The starting design is an antibody Fv that sits along a helical stretch of its target, an Arc-like DNA binding domain-containing protein.

Target sequence: MSYLDTTELLQNQDTWKRSQVRLPNSLYQVVAKYAEDKSMSLNTAIIHLLDIGLVRETERIQSIRELKRALNEANAKMQALENQSE

Starting design: VH: EVQLLESGGGLVQPGGSLRLSCAASGFTFHRSMMSWVRQAPGKGLEWVSSISMFGIVIYYADSVKGRFTISRDNSKNTLYLQMNSLRAEDTAVYYCARHILNLPRFYYSMPVWGQGTTVTVSS VL: QAVLTQPASLSASPGASASLTCTLRSGFSVGAYPIYWYQQKPGSPPQYLLRYDSDSDKQQGSGVPSRFSGSKDASANAGILLISGLQSEDEADYYCMILHSSREVFGGGTKLTVL

Computed backbone of the complex, before any changes:
Amino acid sequence: MSYLDTTELLQNQDTWKRSQVRLPNSLYQVVAKYAEDKSMSLNTAIIHLLDIGLVRETERIQSIRELKRALNEANAKMQALENQSE
Amino acid sequence: EVQLLESGGGLVQPGGSLRLSCAASGFTFHRSMMSWVRQAPGKGLEWVSSISMFGIVIYYADSVKGRFTISRDNSKNTLYLQMNSLRAEDTAVYYCARHILNLPRFYYSMPVWGQGTTVTVSS
Amino acid sequence: QAVLTQPASLSASPGASASLTCTLRSGFSVGAYPIYWYQQKPGSPPQYLLRYDSDSDKQQGSGVPSRFSGSKDASANAGILLISGLQSEDEADYYCMILHSSREVFGGGTKLTVL
């Protein structure tokens, strides 16, 4: 058990939720390699990858909002220009 | 009550170092993205750095990259900014700020700011 | 080009209304971002006023009077802070902000003078 090497997370583990997950073997091996290369426990590696994933998901959702709004504005402009050409 | 209290500011010569701290209370610290924002005398607000809930994703303004290091200790509810190679243009009041993740909408919101700590870089 | 543009100054009379604008650069759509507003008086830290994304997704800061409200003008690509019933204590600097890619992006601020 090596997650004591991640001081901020390990010092508060009595408030953590315990959960079982099943991972496809190929995903497990990639995450285990990540943990080994960074000298951290598998549990710590999962927490790190989830932290990254949550940031990326918030950015992805914002990008989708921007694209939708830009498309709606472009469609409205095209309609206005078509009306002007008469 | 949500509170953020910055400390560690002071007078330092160019090339010197300071470490700022931001003590947080009244909220679940590890559910928050944290940022440092600064304001030079008579100037507007400038974002400096942001750090994800568990410290893995970090962003810096171009003006501070390589000189400043943001970090957090979730067990102590504390945000840090290590400032090295300080320059006159780093003179400012430094504020910490938090944003929490809005789970239904999946974006950060609900900003809270601290009182600020003053850094003066002067010969 | 700045992402958020605010006029440098604005004047209005006591009791009147002031409409402070925060215009997003081309490539940013005001409809896609909650707009945050801050008030700053001389010698004090900025104080959070409100956030406006839509009429169904907005938040008033703690203790902020209802005469402060937010809106958006899509045709101008701008967020708007409306201050009605202006009082002398409303004289301050006002900043807008969006959160883009986990970074606070600020406007340059508007100095509101109440004459």

All structures and effects on binding described here are computed predictions, not measurements. Binder residues carry H: or L: for the heavy or light chain, and target residues have no prefix. Numbering runs sequentially along each chain rather than following an antibody scheme.

CDR-H2 wraps around Asp51, hydrogen bonding to it through the H:Ser52 side chain and the backbone of H:Phe54, H:Gly55 and H:Ile56. The loop's nonpolar side chains cover nearby Ile47, Ile52, Leu54 and Val55. Further along, CDR-H3 rests on Leu54, Glu57, Thr58 and Ile61, and the light chain meets a polar stretch made of Gln62, Arg65, Glu66 and Glu73. Each variant is made from and compared with the working design, meaning the best so far.

The variant combining H:Tyr108 to Thr and L:Asp53 to Ser is predicted to reduce affinity. H:Tyr108 lies against Thr58, and L:Asp53 forms a salt bridge with Arg65. The variant cannot be placed reliably on the target, but threonine has less reach and serine has no charge, so either swap could be responsible.

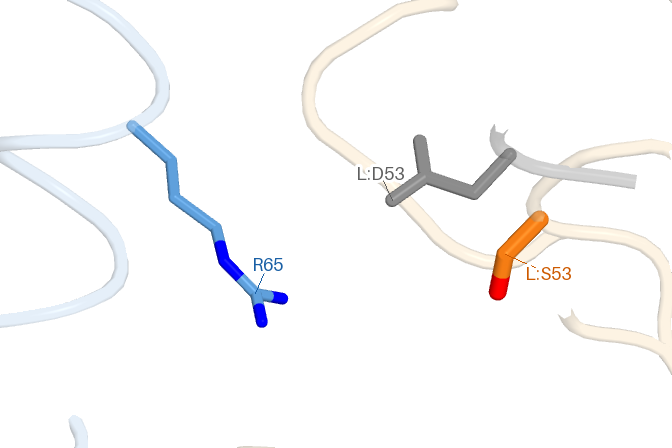
L:Asp53 to Ser beside Arg65, with the old side chain gray, the new one orange and the target residue blue. Each close-up shows one of several predicted models, with close polar atoms joined by dashes; the description keeps to bonds found in a majority of the models.

With L:Tyr33 changed to Gln, the binder is expected to bind about as well as before. The ring's packing against Gln62 and Glu66 gives way to a hydrogen bond with Gln62. The pose shifts, bringing CDR-L3 onto those same residues while losing contacts elsewhere, including the bond from L:Ser29 to Glu73. Gains and losses appear to cancel, and the swap is not kept.

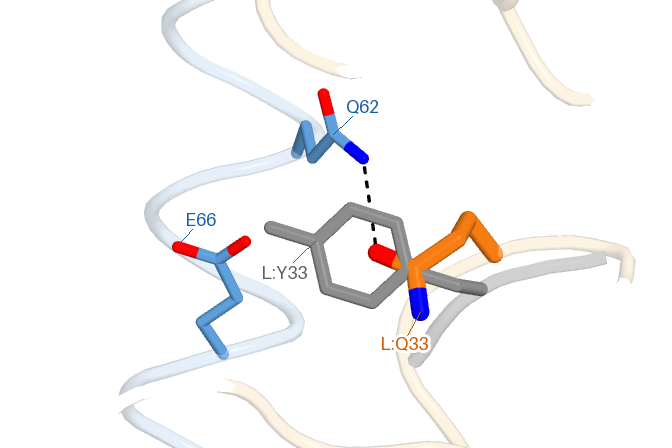
L:Tyr33 to Gln with Gln62 and Glu66, the old binder laid onto the new pose.

After H:Phe54 to Asn and L:Ser102 to Asn, predicted binding falls sharply. H:Phe54 covers Leu9, Ile47 and Asp51, whereas L:Ser102 only grazes Val55 and Glu59. No dependable pose emerges. Trading a ring on a largely hydrophobic patch for a small polar amide is the likelier cause, though the swaps are not separated.

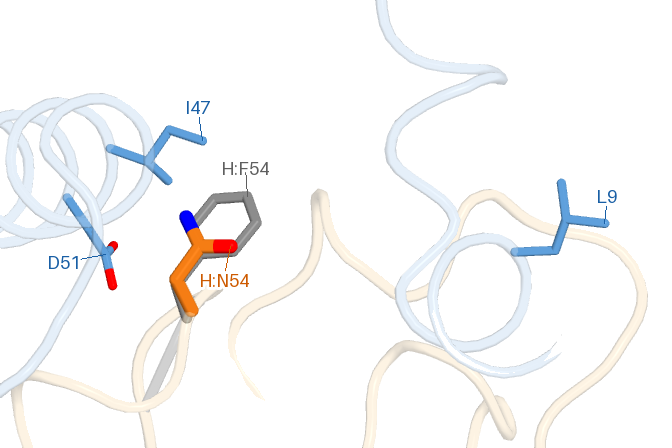
H:Phe54 to Asn, shown with Leu9, Ile47 and Asp51.

Pairing H:Ile56 to Thr with H:Val57 to Pro gives a large loss in computed affinity. Both original residues touch Ile52, with H:Ile56 also against His48 and Asp51, and H:Val57 against Val55. The new arrangement is uncertain. Threonine offers less nonpolar surface, and proline removes a backbone NH and may distort the loop that holds Asp51.

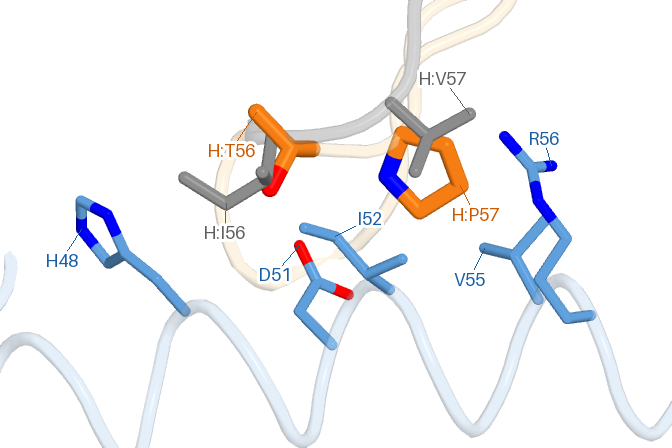
H:Ile56 to Thr and H:Val57 to Pro, laid onto the earlier pose near His48, Asp51, Ile52, Val55 and Arg56.

With H:Gly55 to Lys and L:Ala32 to Lys installed, the design is predicted to be a far weaker binder. The glycine backbone bonds to Asp51, while the alanine bonds to Gln62 through its backbone and nestles against Arg65 and Glu66. Lysine might seem a match for the nearby acids, yet the variant has no clear placement. Either site may lack room for so long a side chain.

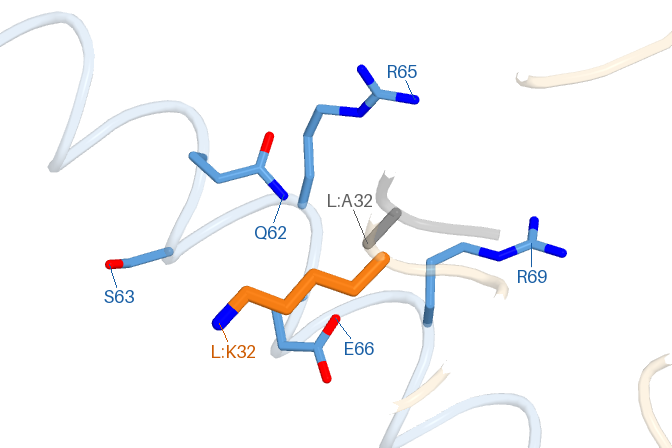
L:Ala32 to Lys, laid onto the earlier pose beside Gln62, Ser63, Arg65, Glu66 and Arg69.

Modelled binding after H:Phe106 to Trp and L:Tyr33 to His is essentially unchanged. Tryptophan keeps the contacts with Leu54, Glu57 and Ile61 and adds Thr58. Histidine rests on Glu66 and hydrogen bonds to it, but gives up the packing on Gln62. The pose shifts, and H:Ser75 no longer leans on Gln11. Both sites seem to accept another ring, but the starting design remains the working design.

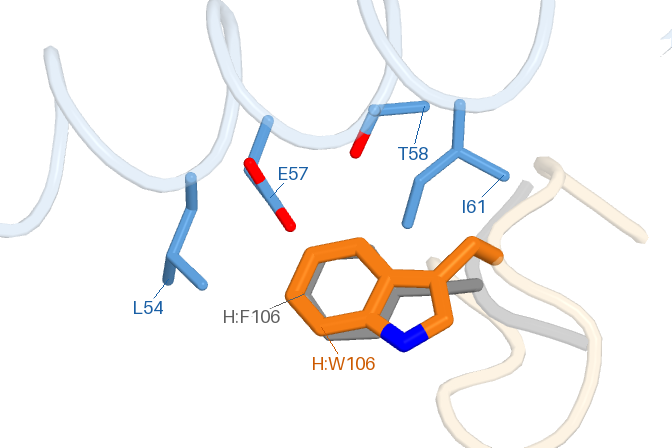
H:Phe106 to Trp among Leu54, Glu57, Thr58 and Ile61.

L:Ser101 to Phe is predicted to enhance affinity. Serine scarcely reaches Glu59, whereas the ring lies across both Glu59 and Gln62. These polar residues have nonpolar stems, and covering them probably explains the gain, despite the loss of packing between H:Ser75 and Gln11. This variant becomes the working design.

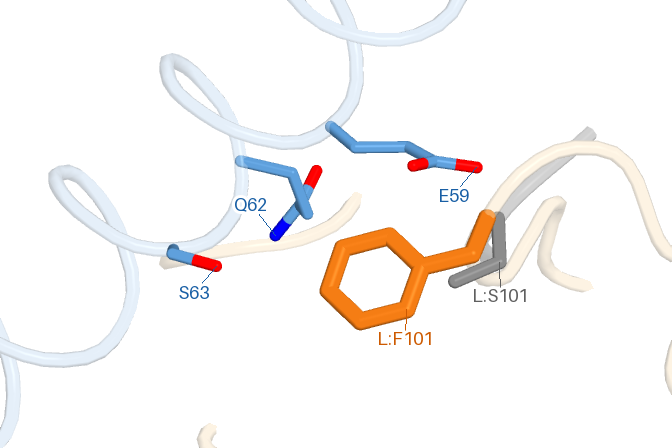
L:Ser101 to Phe next to Glu59, Gln62 and Ser63.

Carrying H:Gly55 to Leu and L:Ser102 to Gly, the binder is expected to be much weaker. L:Ser102 has no lasting contact in the working design, while the H:Gly55 backbone helps hold Asp51. No trustworthy pose results. Lysine and leucine at H:55 now both accompany large losses, which suggests that the turn needs glycine's small size or backbone freedom, although neither swap is tested alone.

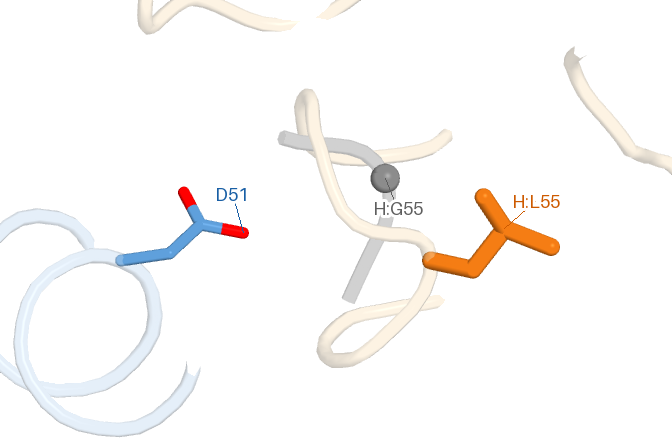
H:Gly55 to Leu, shown with Asp51.

Predicted binding after H:Val57 to Tyr drops steeply. Valine fits against Ile52 and Val55, a compact hydrophobic match. The tyrosine variant cannot be positioned with confidence, but this swap stands alone, so the loss belongs to it. The larger ring plausibly crowds the helix and unseats CDR-H2.

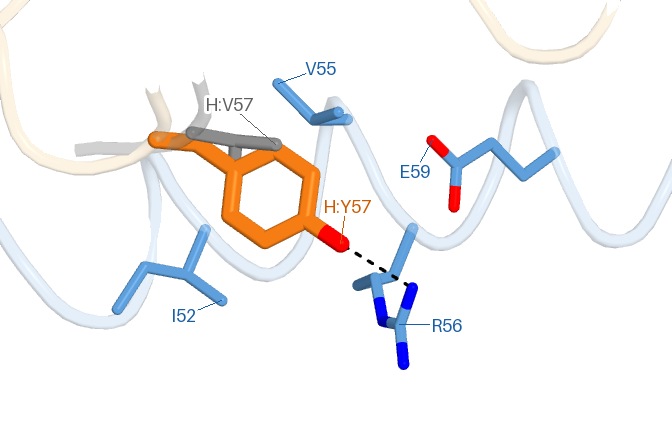
H:Val57 to Tyr near Ile52, Val55, Arg56 and Glu59.

Together, H:Tyr108 to Trp and L:Tyr33 to His raise the computed affinity. H:Tyr108 now only brushes Thr58, and tryptophan makes similarly light contact with Val55 and Thr58. Tyrosine at L:33 lies on Gln62 and Glu66 and bonds to the latter, while histidine stays against Glu66 and bonds to Gln62 instead. In the shifted pose, L:His100 picks up a hydrogen bond to Glu66. This rearranged polar network may supply the benefit, but neither swap can claim it alone. Both are carried forward.

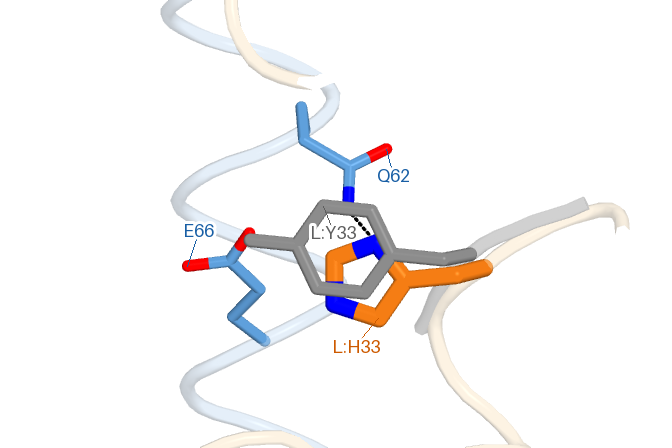
L:Tyr33 to His beside Gln62 and Glu66.

With H:Leu101 to Trp and L:His33 back to Tyr, the design is predicted to be a far poorer binder. Leucine lightly touches Leu54 and Thr58, while tryptophan presses on Leu54. Tyrosine regains its earlier contacts at the cost of histidine's bond to Gln62. These modest differences do not explain so large a loss, though bulk at H:101 might strain CDR-H3.

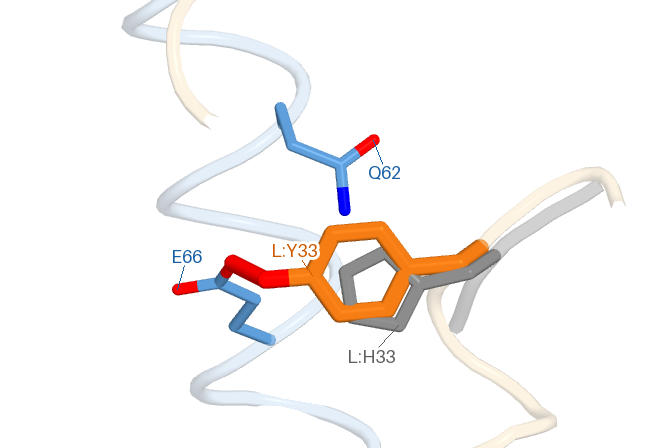
L:His33 to Tyr, shown with Gln62 and Glu66.

After H:Ser52 to Trp and H:Arg105 to Leu, modelled binding is greatly reduced. The serine hydrogen bonds to Asp51, whereas the arginine merely skims Ile61. With no reliable pose and two swaps at once, the cause is uncertain. Suspicion falls on the tryptophan, which removes the hydroxyl and puts a large ring where the loop closes around Asp51.

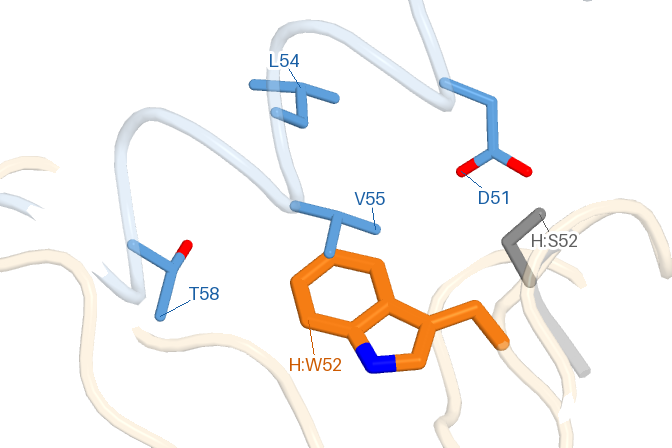
H:Ser52 to Trp near Asp51, Leu54, Val55 and Thr58.

H:Tyr59 to Lys is predicted to be neutral for affinity. Hydrogen bonds to Arg56 and Glu59 are exchanged for a salt bridge with Glu59, and H:Trp108 settles more closely on Thr58. It looks like an even trade between polar contacts, and the working design keeps its tyrosine.

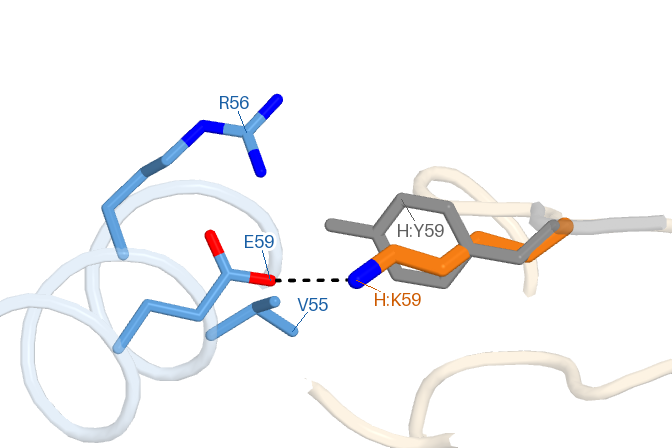
H:Tyr59 to Lys alongside Val55, Arg56 and Glu59.

With L:Ala32 to Gly and L:His100 to Tyr in place, the binder is expected to be weaker. Alanine sits snugly against Arg65, Glu66 and Arg69, but glycine keeps only glancing contact with the last two. Tyrosine loses histidine's bond to Glu66 and finds no steady partner. As the pose shifts, L:Leu99 gains a backbone bond to Gln62, but L:32 and L:His33 lose their bonds to it, and L:Gly31 loses its bond to Arg65. Either swap could loosen the light chain's hold.

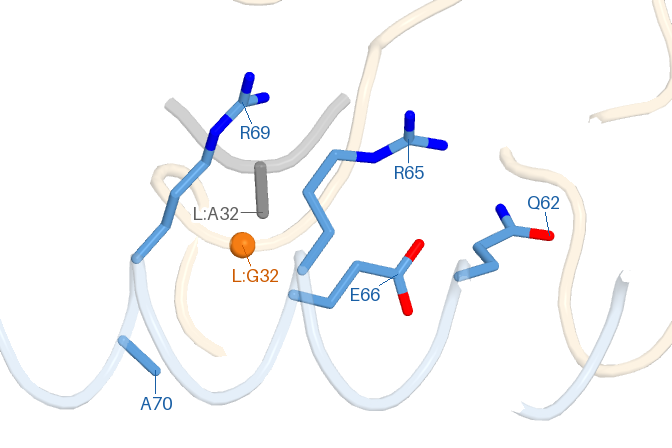
L:Ala32 to Gly with Gln62, Arg65, Glu66, Arg69 and Ala70.

Predicted binding after H:His30 to Ser and L:His100 to Arg improves. Neither residue at H:30 makes lasting contact with the target. At L:100, the hydrogen bond to Glu66 becomes a salt bridge, as suits a longer, reliably positive side chain facing an acid. That is the likelier source of the gain, though an indirect effect of the serine is possible. Both swaps join the working design.

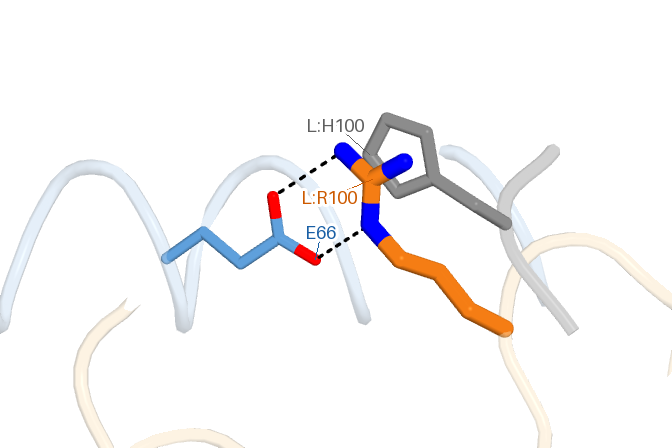
L:His100 to Arg, shown with Glu66.

The H:Ile56 to His variant leaves computed affinity about where it is. Histidine preserves the packing against His48, Asp51 and Ile52 and the backbone bond to Asp51, and adds a side-chain bond to that aspartate. The new bond may only repay the cost of taking a polar group out of water. Isoleucine stays.

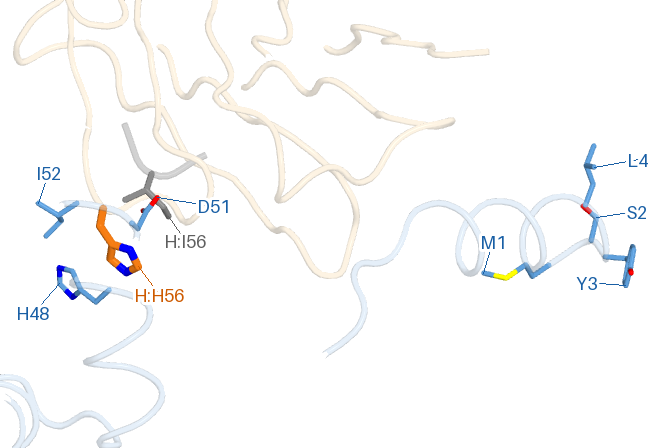
H:Ile56 to His near His48, Asp51, Ile52 and the target's N-terminal residues.

With H:Ile56 to Thr and L:His33 to Tyr, the design is predicted to be a roughly equivalent binder. Threonine keeps His48, Ile52 and the backbone bond, and trades packing on Asp51 for a side-chain hydrogen bond. Tyrosine again bonds to Glu66 in place of Gln62. Elsewhere, H:Thr28 gains hydrogen bonds with Gln11, and H:Arg31 forms a salt bridge with Glu8. The tolerance of both swaps points to H:Pro57 and H:Trp101 as the causes of the earlier paired losses, although the changed background and added contacts could mask a cost here. Neither swap is kept.

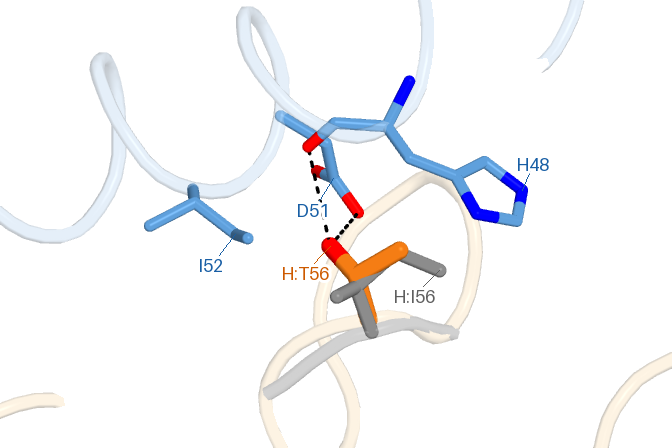
H:Ile56 to Thr with His48, Asp51 and Ile52, the old binder laid onto the new pose.

The best design overall carries H:His30 to Ser, H:Tyr108 to Trp, L:Tyr33 to His, L:His100 to Arg and L:Ser101 to Phe. It is predicted to bind far better than the start, with moderate confidence in the modelled interface.

Final design: VH: EVQLLESGGGLVQPGGSLRLSCAASGFTFSRSMMSWVRQAPGKGLEWVSSISMFGIVIYYADSVKGRFTISRDNSKNTLYLQMNSLRAEDTAVYYCARHILNLPRFYWSMPVWGQGTTVTVSS VL: QAVLTQPASLSASPGASASLTCTLRSGFSVGAHPIYWYQQKPGSPPQYLLRYDSDSDKQQGSGVPSRFSGSKDASANAGILLISGLQSEDEADYYCMILRFSREVFGGGTKLTVL

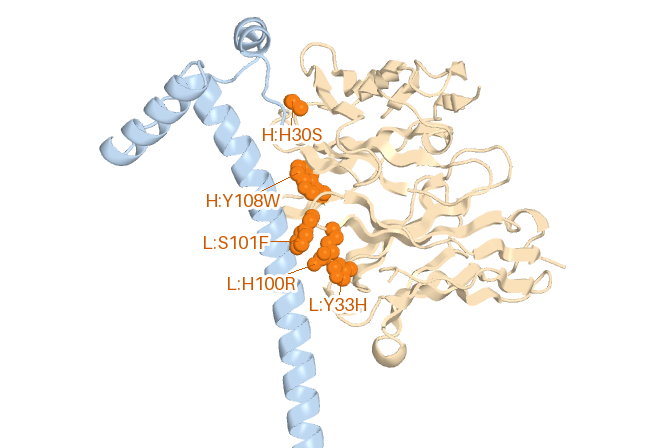
The whole final complex, with the target pale blue, the binder pale orange and side chains that differ from the start as orange spheres.

Against this target, the predictions favor a compact CDR-H2 that surrounds Asp51 with hydrogen bonds and covers the hydrophobic residues beside it. That means a small hydroxyl at H:52, an aromatic ring at H:54, glycine at H:55 and a compact nonpolar side chain at H:57, though only the last is probed by a lone swap. H:56 accepts polar residues that preserve its backbone bond, and H:59 can reach Glu59 with tyrosine or lysine. Over the middle of the site, aromatic residues at H:106 and H:108 suit the surface around Thr58.

On the light chain, the predictions favor phenylalanine at L:101 across Glu59 and Gln62, the one gain traced to a single swap. Paired swaps also support arginine at L:100 facing Glu66, alanine at L:32 and an acid at L:53 facing Arg65. L:33 is more permissive, with histidine in the best combination. The changes to avoid are bulk at H:52, H:55 or H:57, and probably proline at H:57, tryptophan at H:101, or any swap that strips the ring from H:54 or removes the light chain's salt bridges.